The target was the C-terminal domain-containing protein GspG of the type II secretion system in Brevifollis gellanilyticus, possibly just one domain of it. Its site combined short helical stretches with loops rich in aspartate, and the binder was a nanobody.

Target sequence: MRDLQVALGHYRTEYNTWPDDPALATSDDVPAKVRGPLMDALLGNNPRSIMFFNPTNAEPGHSPGLVKEAGVSAMHDVWGSSYFLMLDMNGDGQVKNPERLPGAVPNPRAKPLGEFLPMLKAAFSAGPDRDPNTWADNITTWR

Starting nanobody, numbered sequentially rather than by an antibody scheme: DVQLVESGGGLVQPGGSLRLSCAASESIASFSNMAWYRQGPGEQRELVAVITRGGSTKYADSVKGRFTISRDNAKNMVYLLMSNLRPEDTAVYYCNRSRRGPWGQGTQVTVSS

Here is the predicted structure of the unmutated complex.
Amino acid sequence: MRDLQVALGHYRTEYNTWPDDPALATSDDVPAKVRGPLMDALLGNNPRSIMFFNPTNAEPGHSPGLVKEAGVSAMHDVWGSSYFLMLDMNGDGQVKNPERLPGAVPNPRAKPLGEFLPMLKAAFSAGPDRDPNTWADNITTWR
Amino acid sequence: DVQLVESGGGLVQPGGSLRLSCAASESIASFSNMAWYRQGPGEQRELVAVITRGGSTKYADSVKGRFTISRDNAKNMVYLLMSNLRPEDTAVYYCNRSRRGPWGQGTQVTVSS
Repeated sequence: MRDLQVALGHYRTEYNTWPDDPALATSDDVPAKVRGPLMDALLGNNPRSIMFFNPTNAEPGHSPGLVKEAGVSAMHDVWGSSYFLMLDMNGDGQVKNPERLPGAVPNPRAKPLGEFLPMLKAAFSAGPDRDPNTWADNITTWR
Repeated sequence: DVQLVESGGGLVQPGGSLRLSCAASESIASFSNMAWYRQGPGEQRELVAVITRGGSTKYADSVKGRFTISRDNAKNMVYLLMSNLRPEDTAVYYCNRSRRGPWGQGTQVTVSS
């Protein structure tokens, strides 16, 4: 998950925007899966052919990594789910906190955070239960 | 503070066509995605079409094959060409780069016989 964050940061430094993927249109307030054109762009399908990201293949139950799903590239956690991403698409320096989305079940052991996270990008894993909406076992880049 | 002004709405008969325009106060060339949303009477605002900086598009299933989104980065314009309009397309249409707003006043499209 850290290497993904670094790759996105380098992409933004190089291009001053996020990867060219229409599925990111709502990623400011609805989690986007790390897959498809977003992954292709990080893997070198971008105007300058830069490989921002070079993950190894995933081995479910063993290691997170790159997966091909019906010819579509994705990043999976060790439990076999796509990583999820929030991106600052409107340029206000923040993203919606996905812990505060409708239907989210909060982690009762975590300190409550605000409705928005003061960051340009936020990534998380759904953890062992493979349910991104139950926050007790989610792994995040902001905690 | 980016301002987005929608125009081109009106009253049309079923099967008719309209072209909506979205004028931006700042260069849209730096935005990743531009999108059209719509809100019908008593409904929540819904995503209709997306166009990326590179020109890739995505459409709601309800408008596929009938609507075409385009952008002209040099003119700071986003367009929605609507064909074969149906009564259920009646809504206020908005453009934005994000679902979080801020929203303009939009442009009313009414499809009625």

All structures and binding effects here were computed, and none was tested experimentally. Each step made one mutation in the working design, meaning the best binder up to that point.

## Step 1: asparagine 33 to leucine

The binder's Asn33, in CDR1, lay against target Ala25 and Met89. The leucine variant was predicted to bind better and became the working design. Leu33 kept those contacts and added target Leu24, while the binder's framework residues Tyr37 and Leu47 engaged Ala25. A nonpolar side chain probably suited this greasy patch better than an amide.

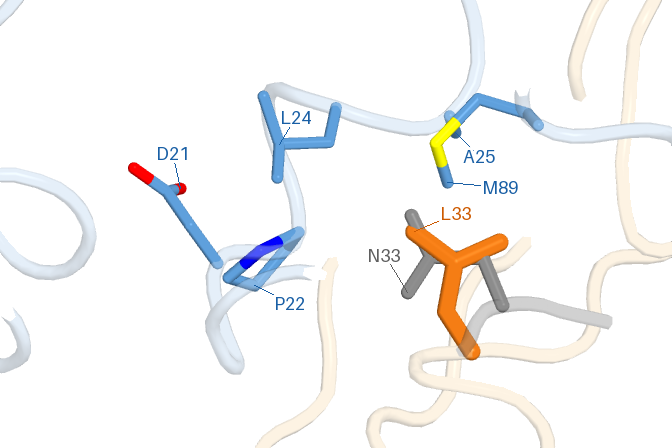
Asparagine 33 to leucine near target Leu24, Ala25 and Met89, with the old side chain gray, the new one orange and target residues blue. In every panel, a dashed line is a polar contact in that particular model; only those that persist from model to model count as bonds in the text.

## Step 2: leucine 33 to glutamine

Leu33 touched target Leu24, Ala25 and Met89. With glutamine there, predicted binding went down, so leucine stayed. Gln33 hydrogen-bonded to the Ala25 backbone but lost Leu24, and the framework contacts with Ala25 disappeared. New polar bonds apparently did not repay the lost packing.

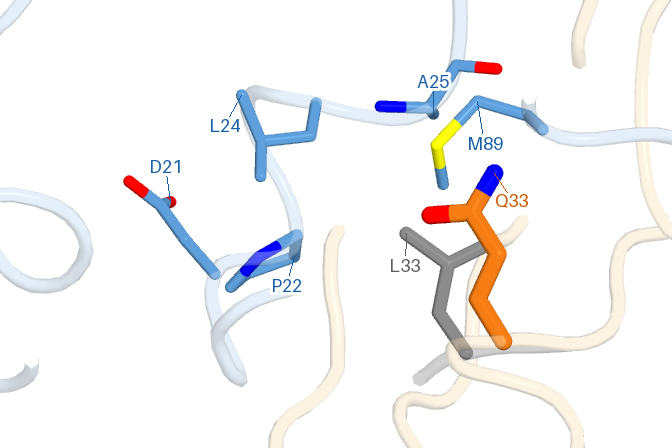
Leucine 33 to glutamine, with target Leu24, Ala25 and Met89.

## Step 3: arginine 99 to glutamate

Arg99, in the binder's CDR3, formed a salt bridge with target Asp29 and a backbone hydrogen bond to Asp28. In silico, glutamate lowered affinity sharply, and it was dropped. Glu99 still touched Asp29, so an attraction had likely become a repulsion.

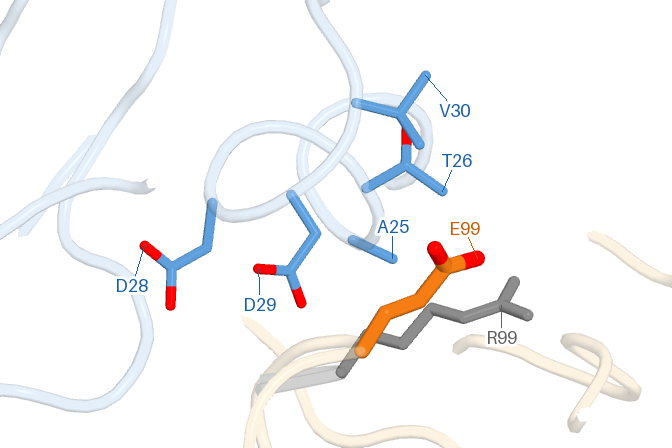
Arginine 99 to glutamate, with target Thr26, Asp28 and Asp29.

## Step 4: leucine 33 to tyrosine

Leu33 still occupied the target's Leu24, Ala25 and Met89 patch. Against the working design, tyrosine was computed to be strongly negative for binding and was discarded. Like glutamine, it bonded to the Ala25 backbone while the Leu24 and framework contacts were lost. The ring was probably too bulky to settle in as leucine had.

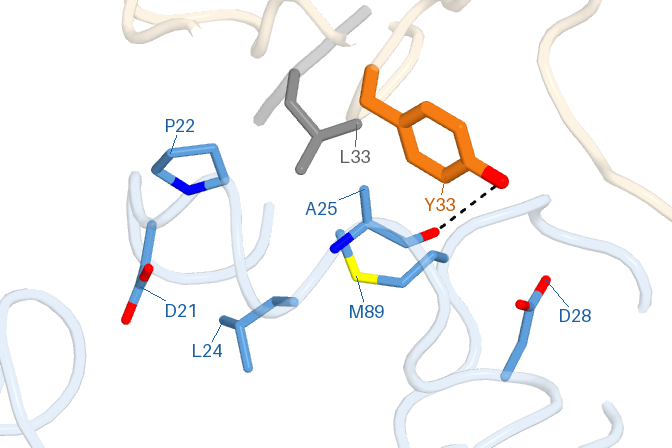
Leucine 33 to tyrosine, with target Leu24, Ala25, Asp28 and Met89.

## Step 5: serine 98 to asparagine

The binder's Ser98, in CDR3, hydrogen-bonded to target Asp28 and rested against Met89 and Asn90. Predicted binding worsened greatly with asparagine, and serine remained. The model could not place this variant reliably, so its contacts offered no explanation.

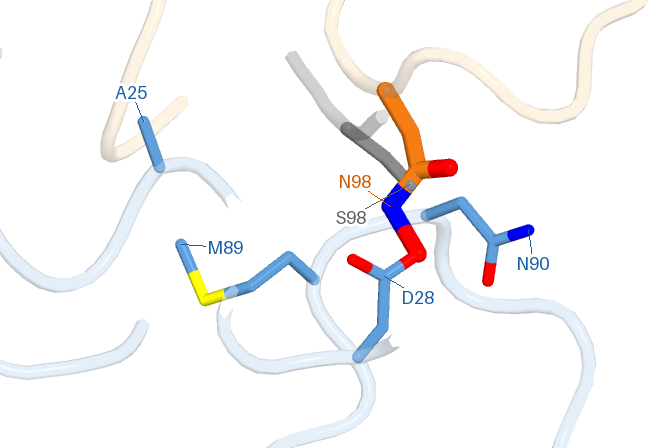
Serine 98 to asparagine, with target Asp28, Met89 and Asn90.

## Step 6: lysine 58 to leucine

Lys58, in the binder's CDR2, leaned on target Pro22. The leucine variant was expected to bind better, and the mutation was carried forward. Leu58 touched the same proline, so the contacts alone said little. Lysine had no salt bridge to lose, and a nonpolar side chain may simply have matched the proline ring better.

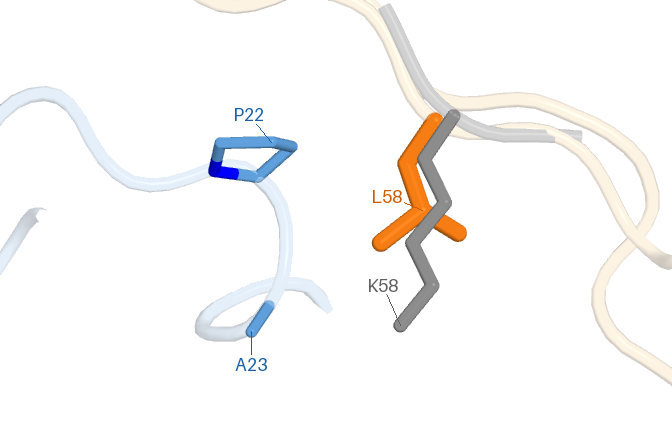
Lysine 58 to leucine, with target Pro22 and Ala23.

## Step 7: arginine 100 to histidine

The binder's Arg100, in CDR3, touched target Asp28, Asp29 and Phe116, hydrogen-bonded to Asn90 and the Gln94 backbone, and formed a salt bridge with Asp92. With histidine, modeled binding fell steeply, so arginine stayed. His100 bonded to Asn90 and Asp92 but lost the salt bridge, along with Asp29 and Gln94. Being shorter and mostly neutral, it probably could not serve the whole acidic pocket.

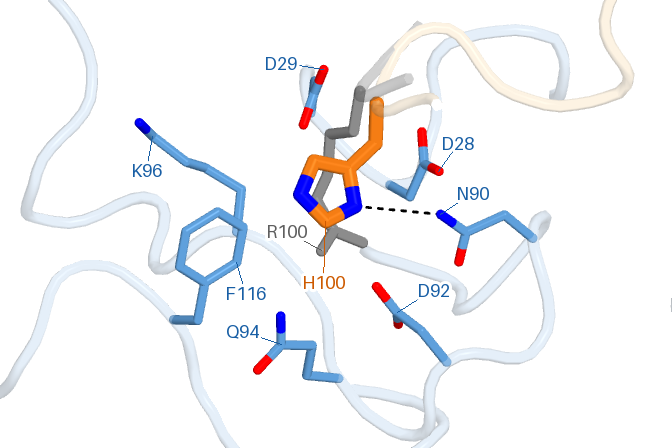
Arginine 100 to histidine, with target Asp28, Asp29, Asn90, Asp92, Gln94 and Phe116.

## Step 8: serine 98 to asparagine, with Leu58 present

Ser98 still contacted target Asp28, Met89 and Asn90 when this mutation was repeated in the updated design. In silico, affinity was again much lower, and asparagine was rejected. This time contacts could be read: Asn98 kept the bond to Asp28 but left Met89, and the binder's Arg99 lost its backbone bond to Asp28. The larger side chain may have displaced the loop.

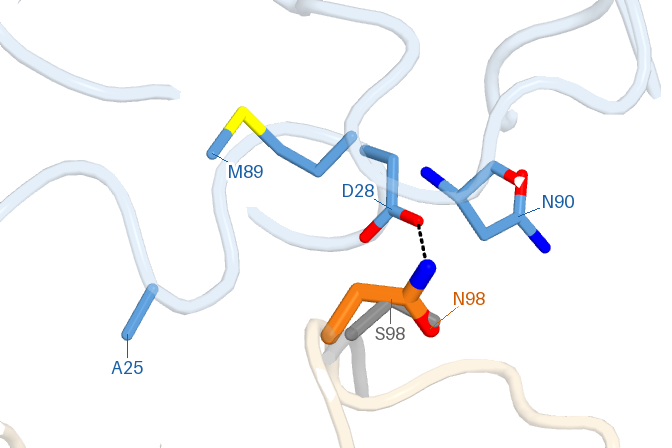
Serine 98 to asparagine, with target Ala25, Asp28, Met89 and Asn90.

## Step 9: serine 98 to aspartate

The same serine, bonded to target Asp28, was next replaced by an acid. The computed outcome was strongly negative for binding, and the working design stood. No trustworthy arrangement of the complex emerged, so crowding and repulsion from Asp28 were only plausible guesses.

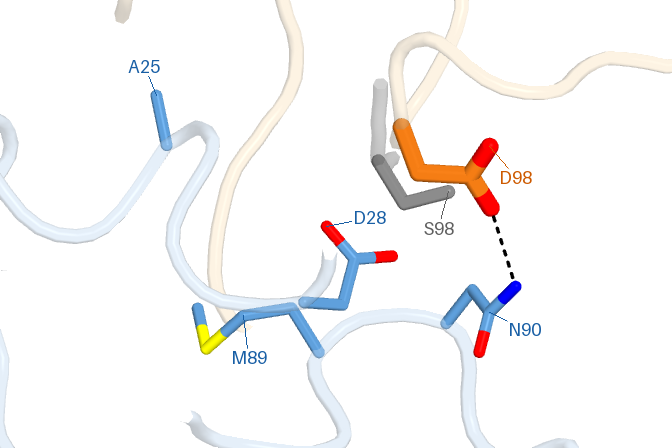
Serine 98 to aspartate, with target Asp28, Met89 and Asn90.

## Step 10: arginine 97 to glutamate

The binder's Arg97, in CDR3, lay along target Asn90 and hydrogen-bonded to its backbone. Predicted binding worsened greatly with glutamate, which was not kept. Glu97 only grazed Met89, and the framework contacts with target Ala25 vanished. Glutamate likely could not replace arginine as a hydrogen-bond donor, and it brought negative charge to an acidic site.

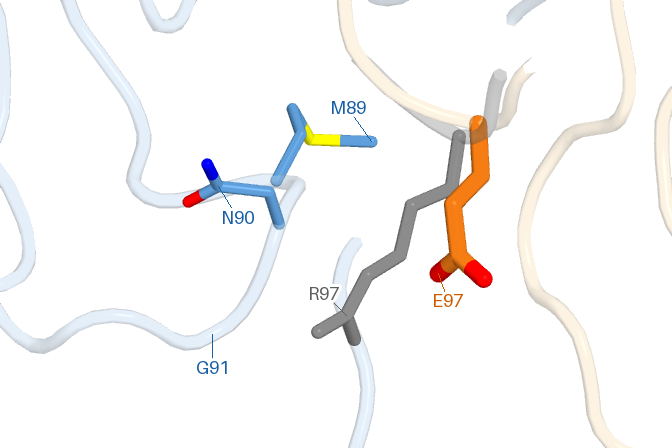
Arginine 97 to glutamate, with target Met89, Asn90 and Gly91.

## Step 11: serine 56 to arginine

Ser56, in the binder's CDR2, touched only target Pro22. The arginine variant was predicted to bind better and became the working design. Arg56 kept Pro22, reached Pro37 and formed a salt bridge with Asp20. That charge pairing was the likeliest source of the gain.

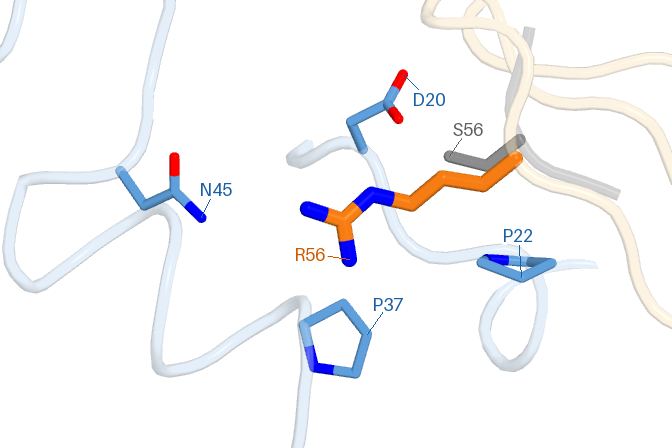
Serine 56 to arginine, with target Asp20, Pro22 and Pro37.

## Step 12: serine 32 to leucine

The binder's Ser32, in CDR1, made a backbone hydrogen bond to target Thr17. With leucine, predicted binding went down, so serine stayed. Leu32 lay against target Trp18 and Met89 but lost that bond. This spot seemed to value hydrogen bonding over extra nonpolar contact.

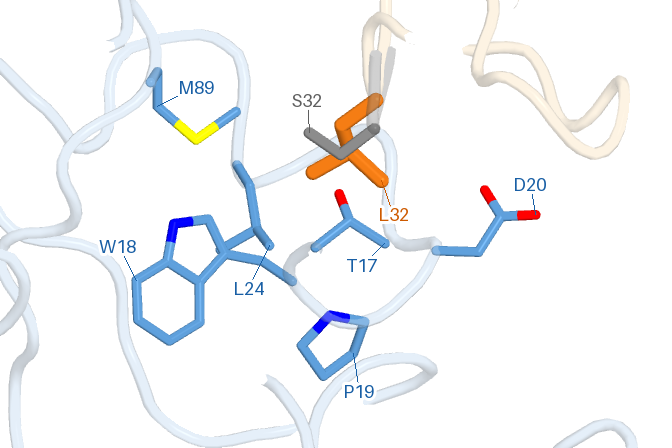
Serine 32 to leucine, with target Thr17, Trp18 and Met89.

## Step 13: serine 98 to glycine

Ser98 still bonded to target Asp28 and touched Met89 and Asn90. In silico, glycine raised affinity, and it was carried forward. Gly98 itself made little contact, but the binder's Arg99 and Arg100 both gained backbone bonds to Asp28, and Arg97 shifted its bond from the Asn90 backbone to that of Met89. Removing the side chain probably let the loop settle closer.

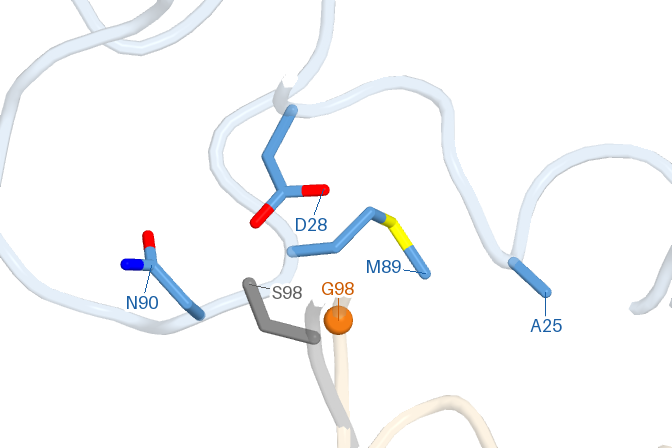
Serine 98 to glycine, with target Ala25, Asp28, Met89 and Asn90.

## Step 14: threonine 52 to valine

The binder's Thr52, in CDR2, hydrogen-bonded to target Asp20 and nestled against Asp20, Asp21 and Pro22. Valine was computed to be strongly negative for binding and was dropped. It kept the packing but lost the hydrogen bond, and the binder's Arg56 lost its salt bridge to Asp20 too. Since the two side chains have nearly the same shape, the hydroxyl was probably what mattered.

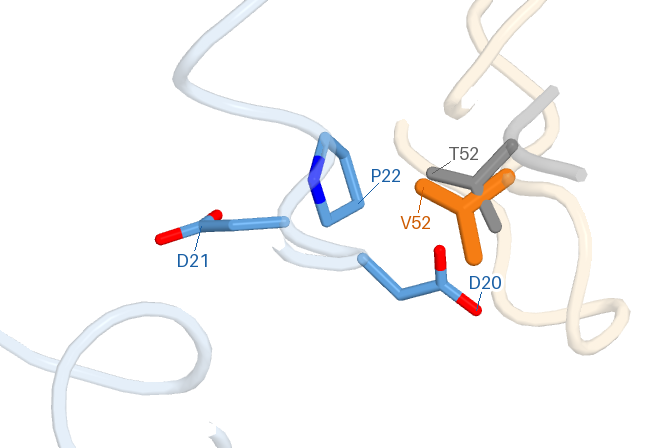
Threonine 52 to valine, with target Asp20, Asp21 and Pro22.

## Step 15: arginine 100 to tyrosine

Arg100 still linked target Asp28, Asp29, Asn90, Asp92, Gln94 and Phe116. Modeled binding worsened greatly with tyrosine, and arginine remained. Tyr100 touched only Asp28. As with histidine, a ring seemed a poor substitute for a long, positively charged hydrogen-bond donor.

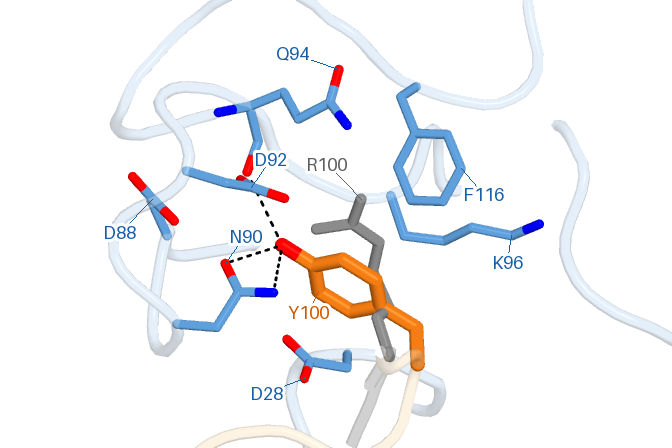
Arginine 100 to tyrosine, with target Asp28, Asn90, Asp92, Gln94 and Phe116.

## Step 16: glycine 98 to alanine

Gly98 only brushed target Ala25, Asp28 and Met89. The alanine variant was predicted to bind about the same, so glycine was retained. Ala98 gained contact with Met89 and Asn90, while the binder's Arg99 lost its salt bridge to Asp29. These changes may have canceled out, suggesting that small size mattered more than glycine's flexibility.

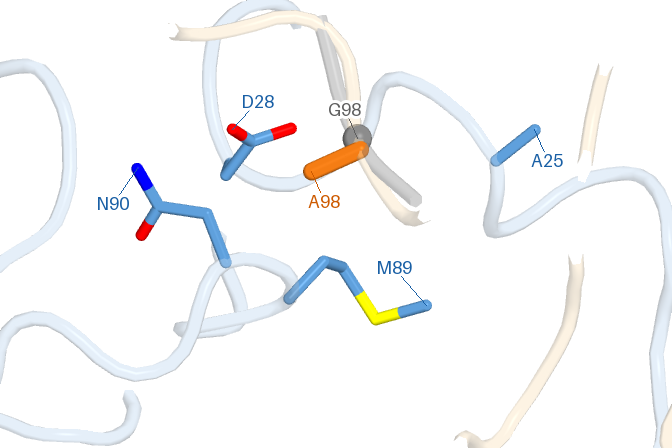
Glycine 98 to alanine, with target Asp28, Met89 and Asn90.

## Step 17: arginine 56 to aspartate

Arg56 rested on target Pro22 and held Asp20 through a salt bridge and a hydrogen bond to its backbone. With aspartate, predicted binding went down, so arginine stayed. Asp56 lost Asp20 and scarcely reached Pro22, consistent with this position benefiting from length and positive charge.

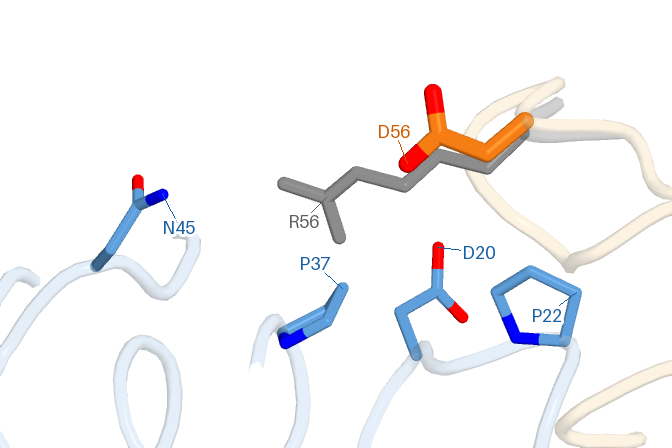
Arginine 56 to aspartate, with target Asp20, Pro22 and Pro37.

## The best design and what the target favored

The best design combined asparagine 33 to leucine, serine 56 to arginine, lysine 58 to leucine and serine 98 to glycine. It was predicted to bind far better than the start, with a confidently modeled interface.

Final nanobody: DVQLVESGGGLVQPGGSLRLSCAASESIASFSLMAWYRQGPGEQRELVAVITRGGRTLYADSVKGRFTISRDNAKNMVYLLMSNLRPEDTAVYYCNRGRRGPWGQGTQVTVSS

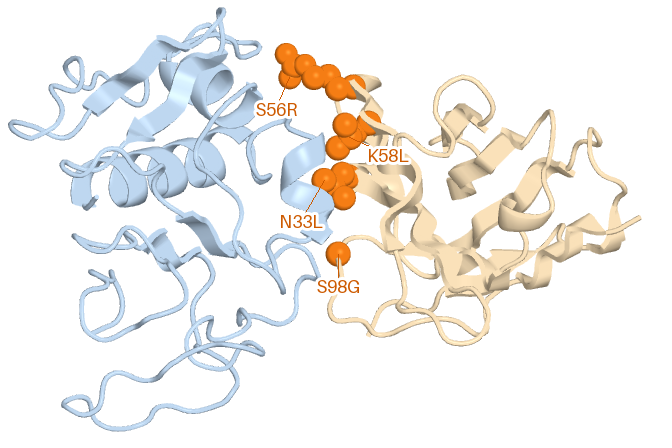
The final complex, with the target pale blue, the binder pale orange and side chains that differ from the start as orange spheres.

The predictions favored arginines reaching the target's acids: binder Arg56 to Asp20, Arg99 to Asp29 and Arg100 to Asp92, with Arg97 bonding to the backbone around Met89 and Asn90. They also favored leucine at binder position 33, over target Ala25 and Met89, and at 58, over Pro22. The binder's small polar residues Thr52 and Ser32 were best left to hydrogen-bond with target Asp20 and the Thr17 to Trp18 backbone, respectively. Binder position 98 did best with glycine or alanine.

The predictions argued against acids at binder positions 56, 97, 98 and 99, rings at 100, asparagine at 98, polar or bulky residues at 33, and nonpolar replacements at 32 and 52.